A phenylalanine on one helix of the target, a HigA family addiction module antitoxin from Bacteroidota, lies beneath the heavy-chain loops of the starting antibody Fv. It belongs to a stretch of hydrophobic side chains bordered by acidic ones. None of these antibodies has been made or tested, and every structure and binding effect is a prediction.

The target sequence: MKQLKLNLWIIIKEETMAKRDVFPDHPGIILKEEFLDQLNIKPGTLAAAIGVSRDRISEIVKGKREITPDTALRLAAFFDMSPDFWMNLQNHYDLVMAERKFSVKVVRAIKLRSRSIIRPQVEQRA

The starting antibody: VH: QVQLQESGAELMKPGASVKLSCKTSGYNILYAFMEWLKQRPGHGLEWVGEIQLLLRSIKYNEKFKGRATFTADTSSNMAYMQLSSLTTEDSAIYYCARRVPALKYLFGYWGQGTSVTVSS VL: DIVMTQSPSSLSVSAGEKVTLSCKSSQSLFKSFYNINLLAWYQQKPGQAPKLLIYGASTRASGVPDRFTGSGSGTDFTLTISSVQAEDLAVYYCQNNLTEPPTFGAGTKLELK

Modelled complex:
């Protein structure tokens, strides 16, 4: 199942910060806006250059497909950058989207169990 | 759409420290390569350095290393530069800017600048 | 560090004139990986921040009028304004954006007679 986009348009205009300021964009939007558009490179041209299908890049820039480690390595080579940029970008997006769907009750329960299990007792050595 | 709003003018004594702020809007600072630049009358523009949060990368121009400190706060979309041990040579306009990452050190978006005056 | 040398330091011109600004770098700014020269031009009007004008030596940034033309390669670069307008009065900076640290020229001040 595809990730659900959050309807963050509920809170508009009166805020001092826009949604994009604190909410992550899909990594493919960053690829499109900050790289392809700035260099005047079409998605199909990029796909050919890095040896992947046109659909892979097209779906990424439309926000429909994640950047995998394989794609991150190819993008890093093409743009002369660390693959960590793409991997950290994807990881951050995935974590934020997962956190927004994650049950507060589950988190609370885990924290309570952790407090009952963890007993620090090793602070005697110098 | 992308905007960088810097803090107000600062009047400082030699030996003090100053902390300048840069609020970004229209873009999440986590993705940004945030740049700081200094402009003195008659000396043009000088790169102070860069912070990138995803990469945990901070780079300082050697001329400012040890005196400049960059920090950022993703919850408020703010970048900061602290400059210590101020002298009159630090009197300048300081800009924050955002790099266009695909084109190395290309500065596509600029704050309005913060004037710092250090008087003896 | 790469030294950027601009000339002239100032120009006084009439509206409608063609002007040519020179920028020279101490080392080549050609990046074979990108197949472009990593040289940028910025316009700074009085009391304002610099504004990106030209990148890649010859590509106009979004919204920049076509009277602004960047040219040159390697170590020698030129900004041409084909017909100067009153709103073009500014200081123009060239910048090495290839190396760390990125470095700027001292600027060329364009004034209207």
């Amino acid at each position: 199942m595809k990730q659900l986009k959050l309807n963050l348009w509920i809170i508009i205009k009166e805020e001092t910060m826009a949604k994009r300021d604190v909410f992550p964009d899909h990594p493919g939007i960053i690829l499109k806006e900050e790289f392809l558009d700035q260099l005047n490179i079409k998605p199909g041209t990029l796909a050919a250059a890095i040896g992947v299908s046109r659909d892979r890049i097209s779906e990424i820039v439309k926000g429909k497909r994640e950047i995998t480690p394989d794609t991150a390595l190819r993008l890093a080579a093409f743009f002369d950058m660390s693959p960590d940029f793409w991997m950290n970008l994807q990881n951050h997006y995935d974590l934020v989207m997962a956190e927004r769907k994650f049950s507060v009750k589950v988190v609370r329960a885990i924290k309570l169990r952790s407090r009952s299990i963890i007993r620090p007792q090793v602070e005697q050595r110098a | 759409q992308v905007q960088l709003q810097e803090s107000g003018a600062e009047l400082m004594k030699p030996g003090a420290s100053v902390k300048l702020s840069c609020k970004t809007s229209g873009y999440n600072i986590l993705y940004a390569f945030m740049e700081w630049l200094k402009q003195r009358p008659g000396h043009g523009l000088e790169w102070v350095g860069e912070i990138q949060l995803l990469l945990r990368s901070i780079k300082y121009n050697e001329k400012f290393k040890g005196r400049a400190t960059f920090t950022a706060d993703t919850s408020s979309n703010m970048a900061y530069m602290q400059l210590s041990s101020l002298t009159t040579e630090d009197s300048a306009i300081y800009y924050c800017a955002r790099r266009v990452p695909a084109l190395k050190y290309l500065f596509g978006y600029w704050g309005q600048g913060t004037s710092v005056t250090v008087s003896s | 560090d790469i030294v950027m040398t601009q000339s002239p330091s100032s120009l006084s011109v009439s509206a409608g004139e063609k002007v040519t600004l020179s920028c020279k770098s101490s080392q080549s700014l050609f990046k074979s990986f990108y197949n472009i020269n990593l040289l940028a031009w910025y316009q700074q009007k009085p009391g304002q921040a610099p504004k990106l004008l030209i990148y890649g030596a010859s590509t106009r940034a979004s919204g920049v009028p076509d009277r602004f033309t960047g040219s040159g390669s390697g170590t020698d670069f030129t900004l041409t304004i084909s017909s100067v307008q009153a709103e073009d009065l500014a200081v123009y900076y060239c910048q090495n954006n290839l190396t760390e640290p990125p470095t700027f020229g001292a600027g060329t001040k364009l004034e209207l007679k």

Binder residues are marked HC (heavy chain) or LC (light chain), and unmarked residues belong to the target. Numbering runs sequentially along each chain. The phenylalanine is Phe85. Each mutant is built on the baseline, the best design so far, and compared with it.

## HC 30 and HC 103

In CDR-H1, HC Leu30 rests on His92, and in CDR-H3, HC Leu103 rests on Leu39. Does swapping HC leucine 30 to isoleucine and HC leucine 103 to tyrosine raise predicted binding?

It doesn't; it lowers it, and the baseline stays. Both new side chains keep their partners, but the pose shifts. HC Ala102 leaves Phe35, and LC Tyr34 trades a hydrogen bond to the Phe79 backbone for one to Asp80. The altered shapes may unsettle nearby packing, though neither swap can be singled out.

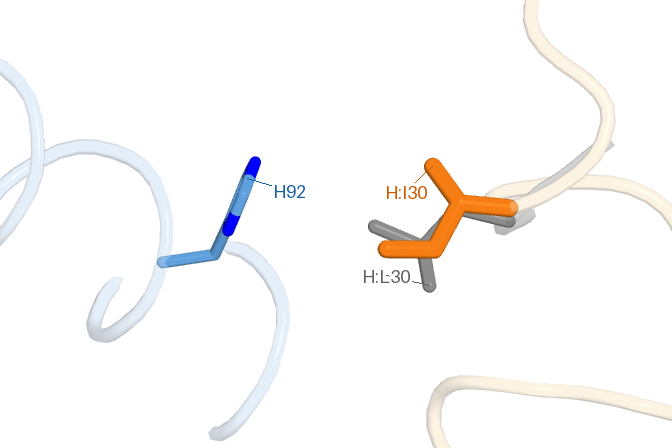
HC leucine 30 to isoleucine beside His92, with the old side chain gray, the new one orange and the target's residues blue. These views use one predicted model apiece and draw its polar contacts as dashes; the text counts only contacts that most of the models share.

## HC 55

HC Leu55, in CDR-H2, packs against Asp84 and Phe85. With an acid so close, how would you rate HC leucine 55 to arginine?

Harmful to predicted binding, most likely, so it is dropped. The arginine only grazes Ser82, Asp84, Phe85 and Asn88, and forms no salt bridge. HC Pro101 gains contact with Glu34, but that apparently cannot replace a compact hydrophobic side chain seated on the Phe85 ring.

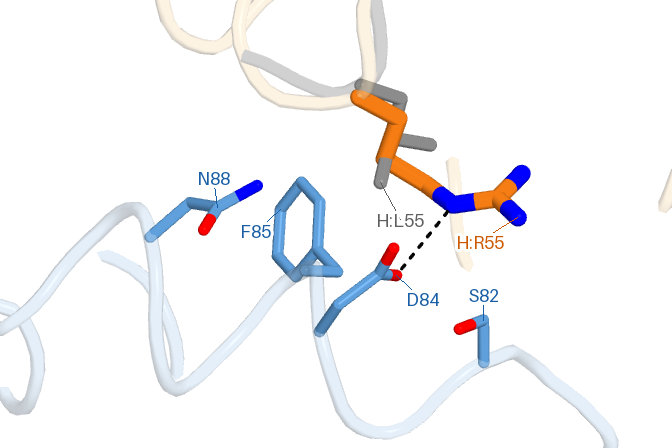
HC leucine 55 to arginine, with Ser82, Asp84, Phe85 and Asn88.

## HC 26 and HC 55

HC Gly26, in CDR-H1, has no steady contact with the target, while HC Leu55 lies on Asp84 and Phe85. With HC glycine 26 to aspartate and HC leucine 55 to tyrosine, is the mutant predicted to bind more tightly or more loosely?

More loosely, and the baseline holds. The tyrosine packs where the leucine did, and the aspartate finds no partner. The pose moves, and HC Phe33 loses Met81. The larger ring may crowd this corner, or the loop may miss its flexible glycine.

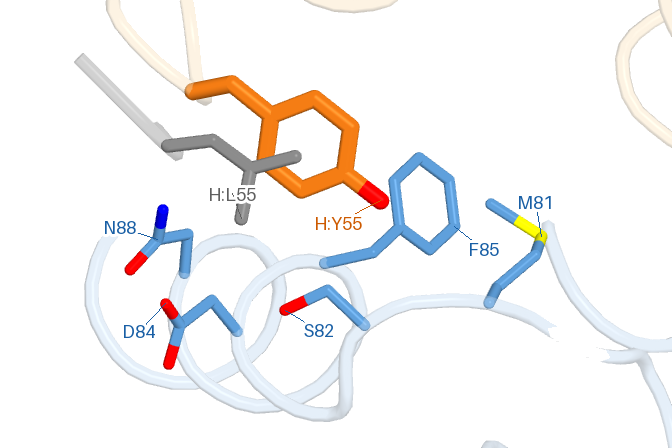
HC leucine 55 to tyrosine, with Met81, Asp84, Phe85 and Asn88.

## LC 33

LC Phe33, in CDR-L1, packs on Phe78 near the end of a target helix. Does LC phenylalanine 33 to tyrosine raise binding in the model?

It does, and this mutant becomes the baseline. The pose adjusts, and the tyrosine hydrogen-bonds to the backbone of Ala77 instead of packing on Phe78. Backbone carbonyls at the end of a helix often lack partners, so the added hydroxyl plausibly supplies a donor that phenylalanine cannot.

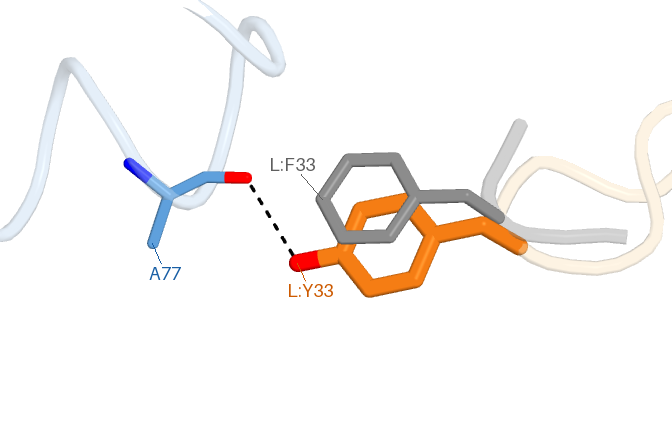
LC phenylalanine 33 to tyrosine, with Ala77.

## HC 58

HC Ile58 sits in CDR-H2 without steadily touching the target. How would you rate HC isoleucine 58 to phenylalanine?

Neutral for predicted binding, most likely, and the isoleucine stays. The ring makes no lasting contact either, so its extra hydrophobic surface seems to have nothing to cover.

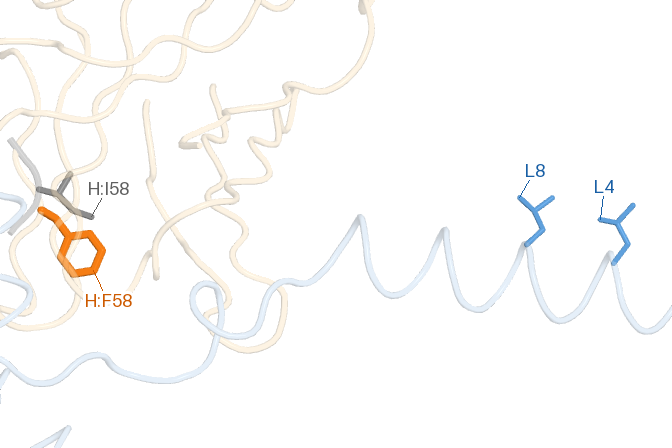
HC isoleucine 58 to phenylalanine, with Leu4 and Leu8.

## HC 109

HC Tyr109, at the end of CDR-H3, just brushes Gln38. Should HC tyrosine 109 to isoleucine make binding tighter or looser?

Neither; the mutant is predicted to bind about as well, and the baseline is unchanged. The isoleucine has no steady contact, which suggests that the faint touch on Gln38 is worth little.

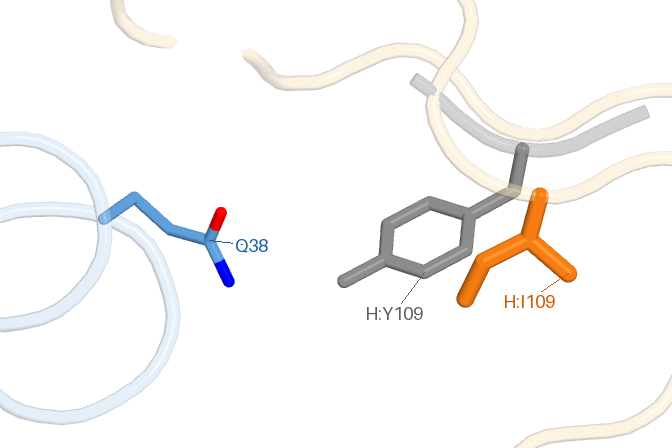
HC tyrosine 109 to isoleucine, with Gln38.

## HC 31 and LC 31

In the baseline, HC Tyr31 of CDR-H1 packs on Asp25, Ile30 and Leu89, and LC Lys31 of CDR-L1 forms a salt bridge with Asp80. Does pairing HC tyrosine 31 to tryptophan with LC lysine 31 to tyrosine raise computed binding?

It does, and both swaps enter the baseline. In a shifted pose, the tryptophan leaves Asp25 and spreads across Ile30, Glu34, Phe85 and Leu89. The LC tyrosine replaces the salt bridge with a hydrogen bond to Asp80. A broad indole should suit this largely hydrophobic patch, but this mutant alone cannot divide the credit.

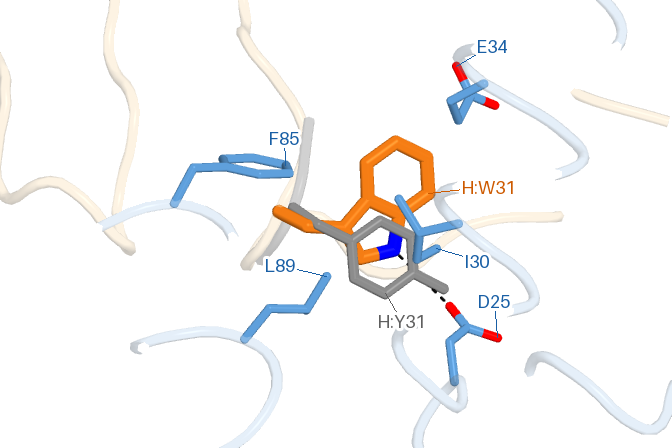
HC tyrosine 31 to tryptophan, with Asp25, Ile30, Glu34, Phe85 and Leu89.

## HC 31 and LC 33

HC Trp31 now covers the patch around Ile30, while LC Tyr33 bonds to the Ala77 backbone and leans on Asp80. How would you rate HC tryptophan 31 to tyrosine together with LC tyrosine 33 to lysine?

Harmful, most likely: predicted binding falls, and neither swap is kept. The HC tyrosine returns to Asp25, bonding to its backbone, and keeps Ile30 and Leu89 but loses Glu34 and Phe85. The lysine preserves the contacts with Ala77 and Asp80, and HC Asn28 and HC Asn77 pick up Asp21. The cost could lie in the smaller ring at HC 31, or in exchanging a rigid ring for a flexible chain at LC 33.

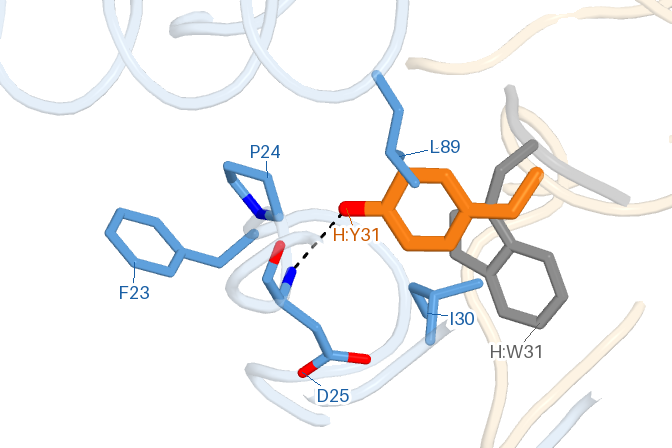
HC tryptophan 31 to tyrosine, with Pro24, Asp25, Ile30 and Leu89.

## LC 31

LC Tyr31 hydrogen-bonds to Asp80. With LC tyrosine 31 to asparagine, does the model expect tighter or looser binding?

Neither; it expects about the same, so the tyrosine remains. The shorter asparagine has no steady contact, while HC Pro101 gains Glu34. The bond to Asp80 therefore looks dispensable, which hints that the tryptophan supplied much of the earlier paired gain.

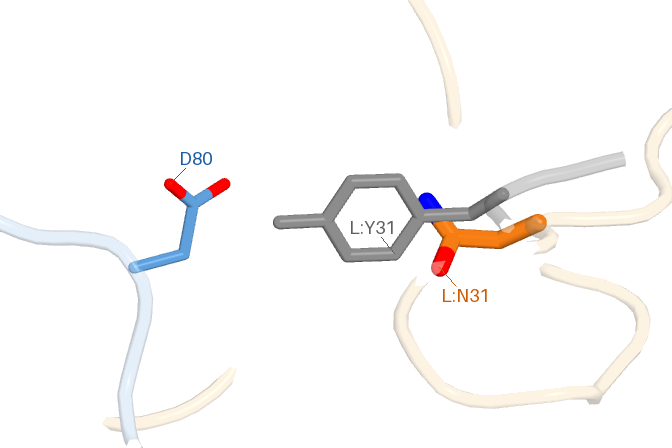
LC tyrosine 31 to asparagine, with Asp80.

## HC 31 and LC 34

HC Trp31 touches Ile30, Glu34, Phe85 and Leu89, and LC Tyr34, in CDR-L1, bonds to the backbone of Phe78 and Phe79. Does HC tryptophan 31 to tyrosine, combined with LC tyrosine 34 to tryptophan, raise predicted binding?

It doesn't; binding is flat, and the baseline stands. The HC tyrosine bonds to the Asp25 backbone and packs on Ile30 and Leu89. The LC tryptophan gives up the backbone bonds to pack on Phe79, and as the pose shifts, HC Lys104 forms a salt bridge with Asp80. These gains may offset the smaller ring at HC 31, or the earlier loss may have come mainly from the lysine at LC 33.

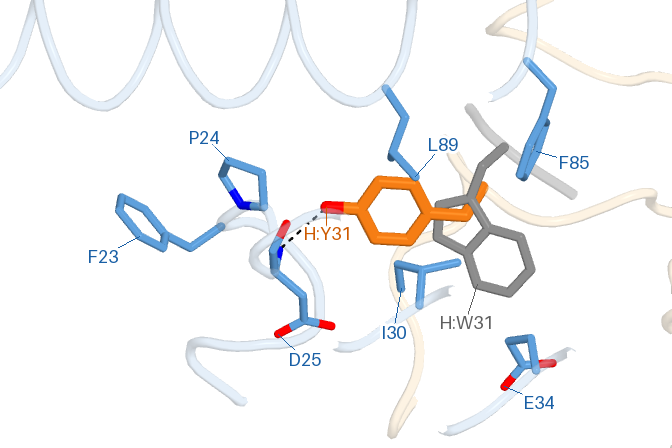
HC tryptophan 31 to tyrosine, with Asp25, Ile30, Glu34, Phe85 and Leu89.

## HC 27 and HC 31

In the baseline's CDR-H1, HC Tyr27 only skims Asp21, while HC Trp31 spans the hydrophobic patch. How would you rate HC tyrosine 27 to histidine with HC tryptophan 31 to asparagine?

Harmful, most likely, by prediction, and the pair is set aside. The histidine hydrogen-bonds to Asp25 and Glu33 and packs on Asp25, Ile30 and Glu34. The asparagine, however, touches only Ile30. New polar bonds, which must compete with water, probably fail to repay the lost cover over Phe85 and Leu89.

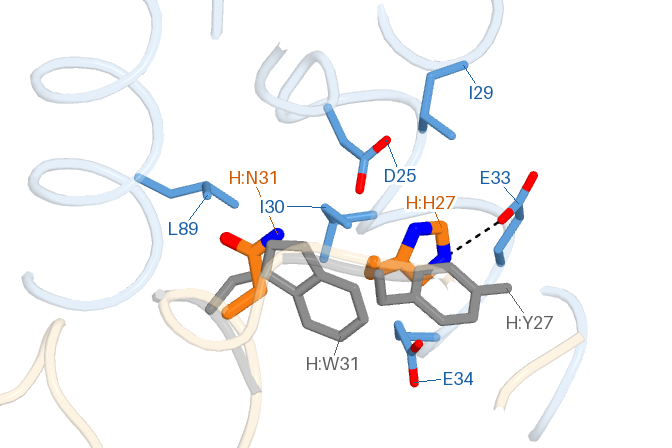
HC tryptophan 31 to asparagine and HC tyrosine 27 to histidine, with Asp25, Ile30, Glu33, Glu34 and Leu89.

## HC 27 and HC 33

HC Tyr27 lies lightly against Asp21, and HC Phe33, also in CDR-H1, packs on Met81 and Phe85. Do HC tyrosine 27 to glutamate and HC phenylalanine 33 to valine tighten or loosen modelled binding?

Neither; it stays about level, and the baseline carries on. The valine loses steady contact, but the glutamate packs on Val22 and Pro24 and hydrogen-bonds to His92. The pose shifts, bringing HC Arg56 onto Leu8 and Trp9, pulling HC Ala102 off Leu39 and placing HC Asp73 near the like charge of Glu15. Gains and losses may cancel, so this does not show that the phenylalanine is expendable.

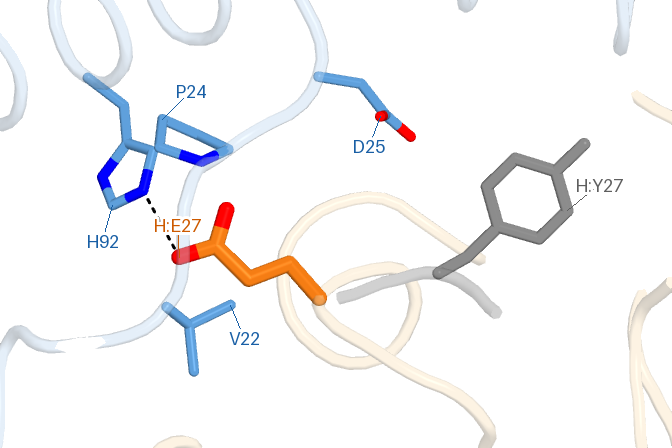
HC tyrosine 27 to glutamate, with Val22, Pro24, Asp25 and His92.

## HC 103

HC Leu103 packs on Leu39. Does HC leucine 103 to phenylalanine raise expected binding?

It doesn't; binding is flat, and the leucine is retained. The ring packs on the same residue, and HC Pro101 gains Glu34. Leu39 seems to accept either hydrophobic partner without rewarding extra size.

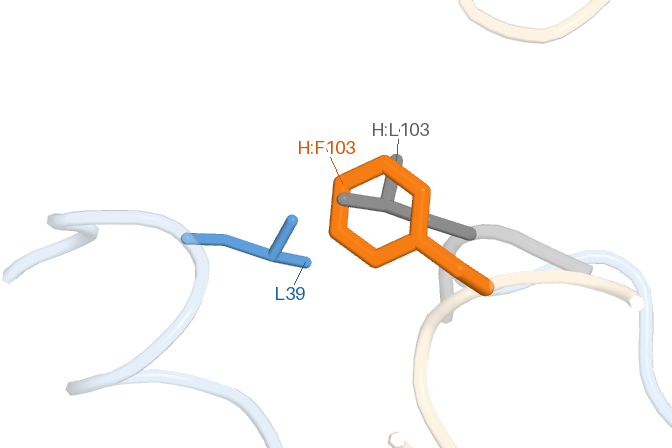
HC leucine 103 to phenylalanine, with Leu39.

## HC 31 and HC 54

HC Trp31 shares Phe85 and Leu89 with HC Leu54 of CDR-H2, which also packs on Asn88 and bonds to it through its own backbone. How would you rate HC tryptophan 31 to leucine plus HC leucine 54 to methionine?

Very harmful, most likely: predicted binding drops sharply, and the baseline stays. The new leucine reaches only Ile30 and Leu89. The methionine keeps the backbone bond and packs on Asn88, Leu89 and His92. Neither touches Phe85, and HC Phe33 loses Met81. Uncovering Phe85 from both sides is a plausible cause, and hydrophobic character alone appears insufficient without the matching shape.

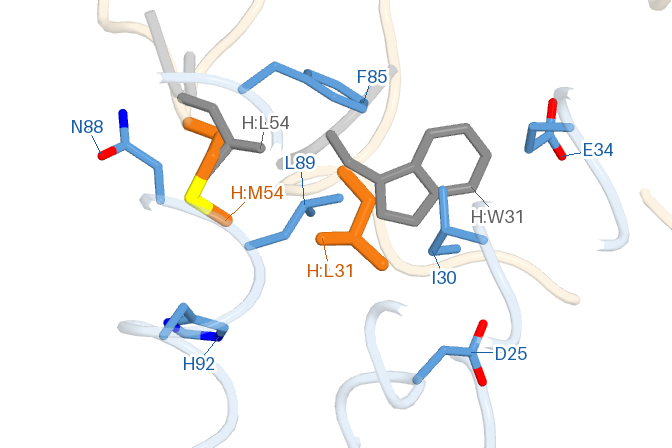
HC leucine 54 to methionine and HC tryptophan 31 to leucine, with Ile30, Phe85, Asn88, Leu89 and His92.

## HC 30 and LC 33

HC Leu30 rests on His92, and LC Tyr33 bonds to the Ala77 backbone and packs on Asp80. With HC leucine 30 to tyrosine and LC tyrosine 33 to histidine, is binding predicted to be tighter or looser?

Tighter, and both swaps join the baseline. The HC tyrosine packs on His92, while the histidine bonds to the backbone of both Ala77 and Phe78 and still leans on Asp80. The pose shifts: HC Pro101 gains Glu34, but HC Trp31 loses Phe85, HC Phe33 loses Met81 and LC Tyr34 loses its bond to Phe79. Ring packing on His92 or a better fit to the helix end could outweigh those losses, though neither swap is isolated.

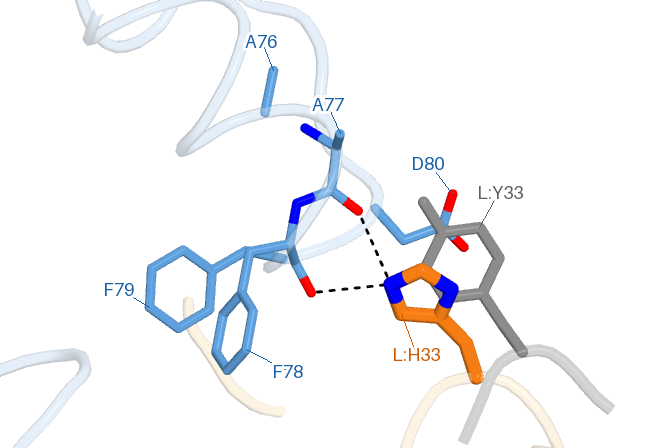
LC tyrosine 33 to histidine, with Ala77, Phe78, Phe79 and Asp80.

## What the target wants

This last mutant is the best design, and it is predicted to bind far better than the start, with a confidently modelled interface. It carries HC Tyr30, HC Trp31, LC Tyr31 and LC His33.

Its sequence: VH: QVQLQESGAELMKPGASVKLSCKTSGYNIYWAFMEWLKQRPGHGLEWVGEIQLLLRSIKYNEKFKGRATFTADTSSNMAYMQLSSLTTEDSAIYYCARRVPALKYLFGYWGQGTSVTVSS VL: DIVMTQSPSSLSVSAGEKVTLSCKSSQSLFYSHYNINLLAWYQQKPGQAPKLLIYGASTRASGVPDRFTGSGSGTDFTLTISSVQAEDLAVYYCQNNLTEPPTFGAGTKLELK

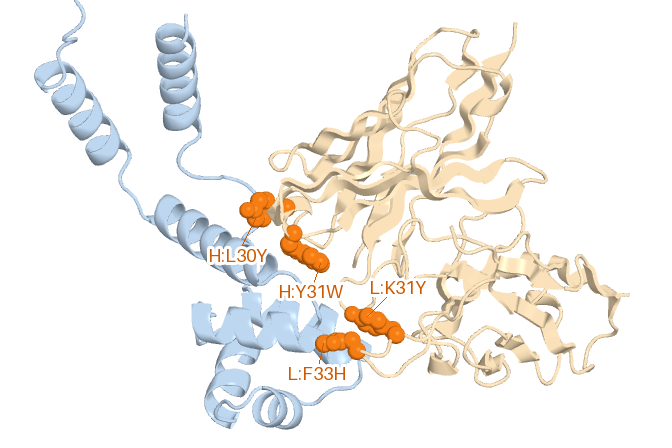
The whole final complex, with the target pale blue, the binder pale orange and the side chains that differ from the start as orange spheres.

The predictions favor well-shaped hydrophobic cover over Ile30, Phe85 and Leu89. That means a large aromatic at HC 31, preferably tryptophan, and leucines at HC 54 and HC 55, which join HC Phe33 on Phe85. Tyrosine at HC 30 appears to suit His92. At LC 33, they favor a ring that can hydrogen-bond to the backbone around Ala77, such as tyrosine or histidine.

CDR-H3 supplies the salt bridge from HC Arg98 to Glu34 and hydrophobic packing on Phe35 and Leu39, with leucine or phenylalanine serving at HC 103. That salt bridge and the bond from LC Tyr55 to the Gln38 backbone appear in both the starting and final designs, but neither residue is ever swapped. HC 58, HC 109 and LC 31 tolerate the single swaps tried.

The predictions argue against placing arginine at HC 55 just because an acid is near, and against shrinking HC 31 to asparagine or leucine, at least in the pairs tried. Above all, they disfavor changes that pull both HC 31 and HC 54 away from Phe85.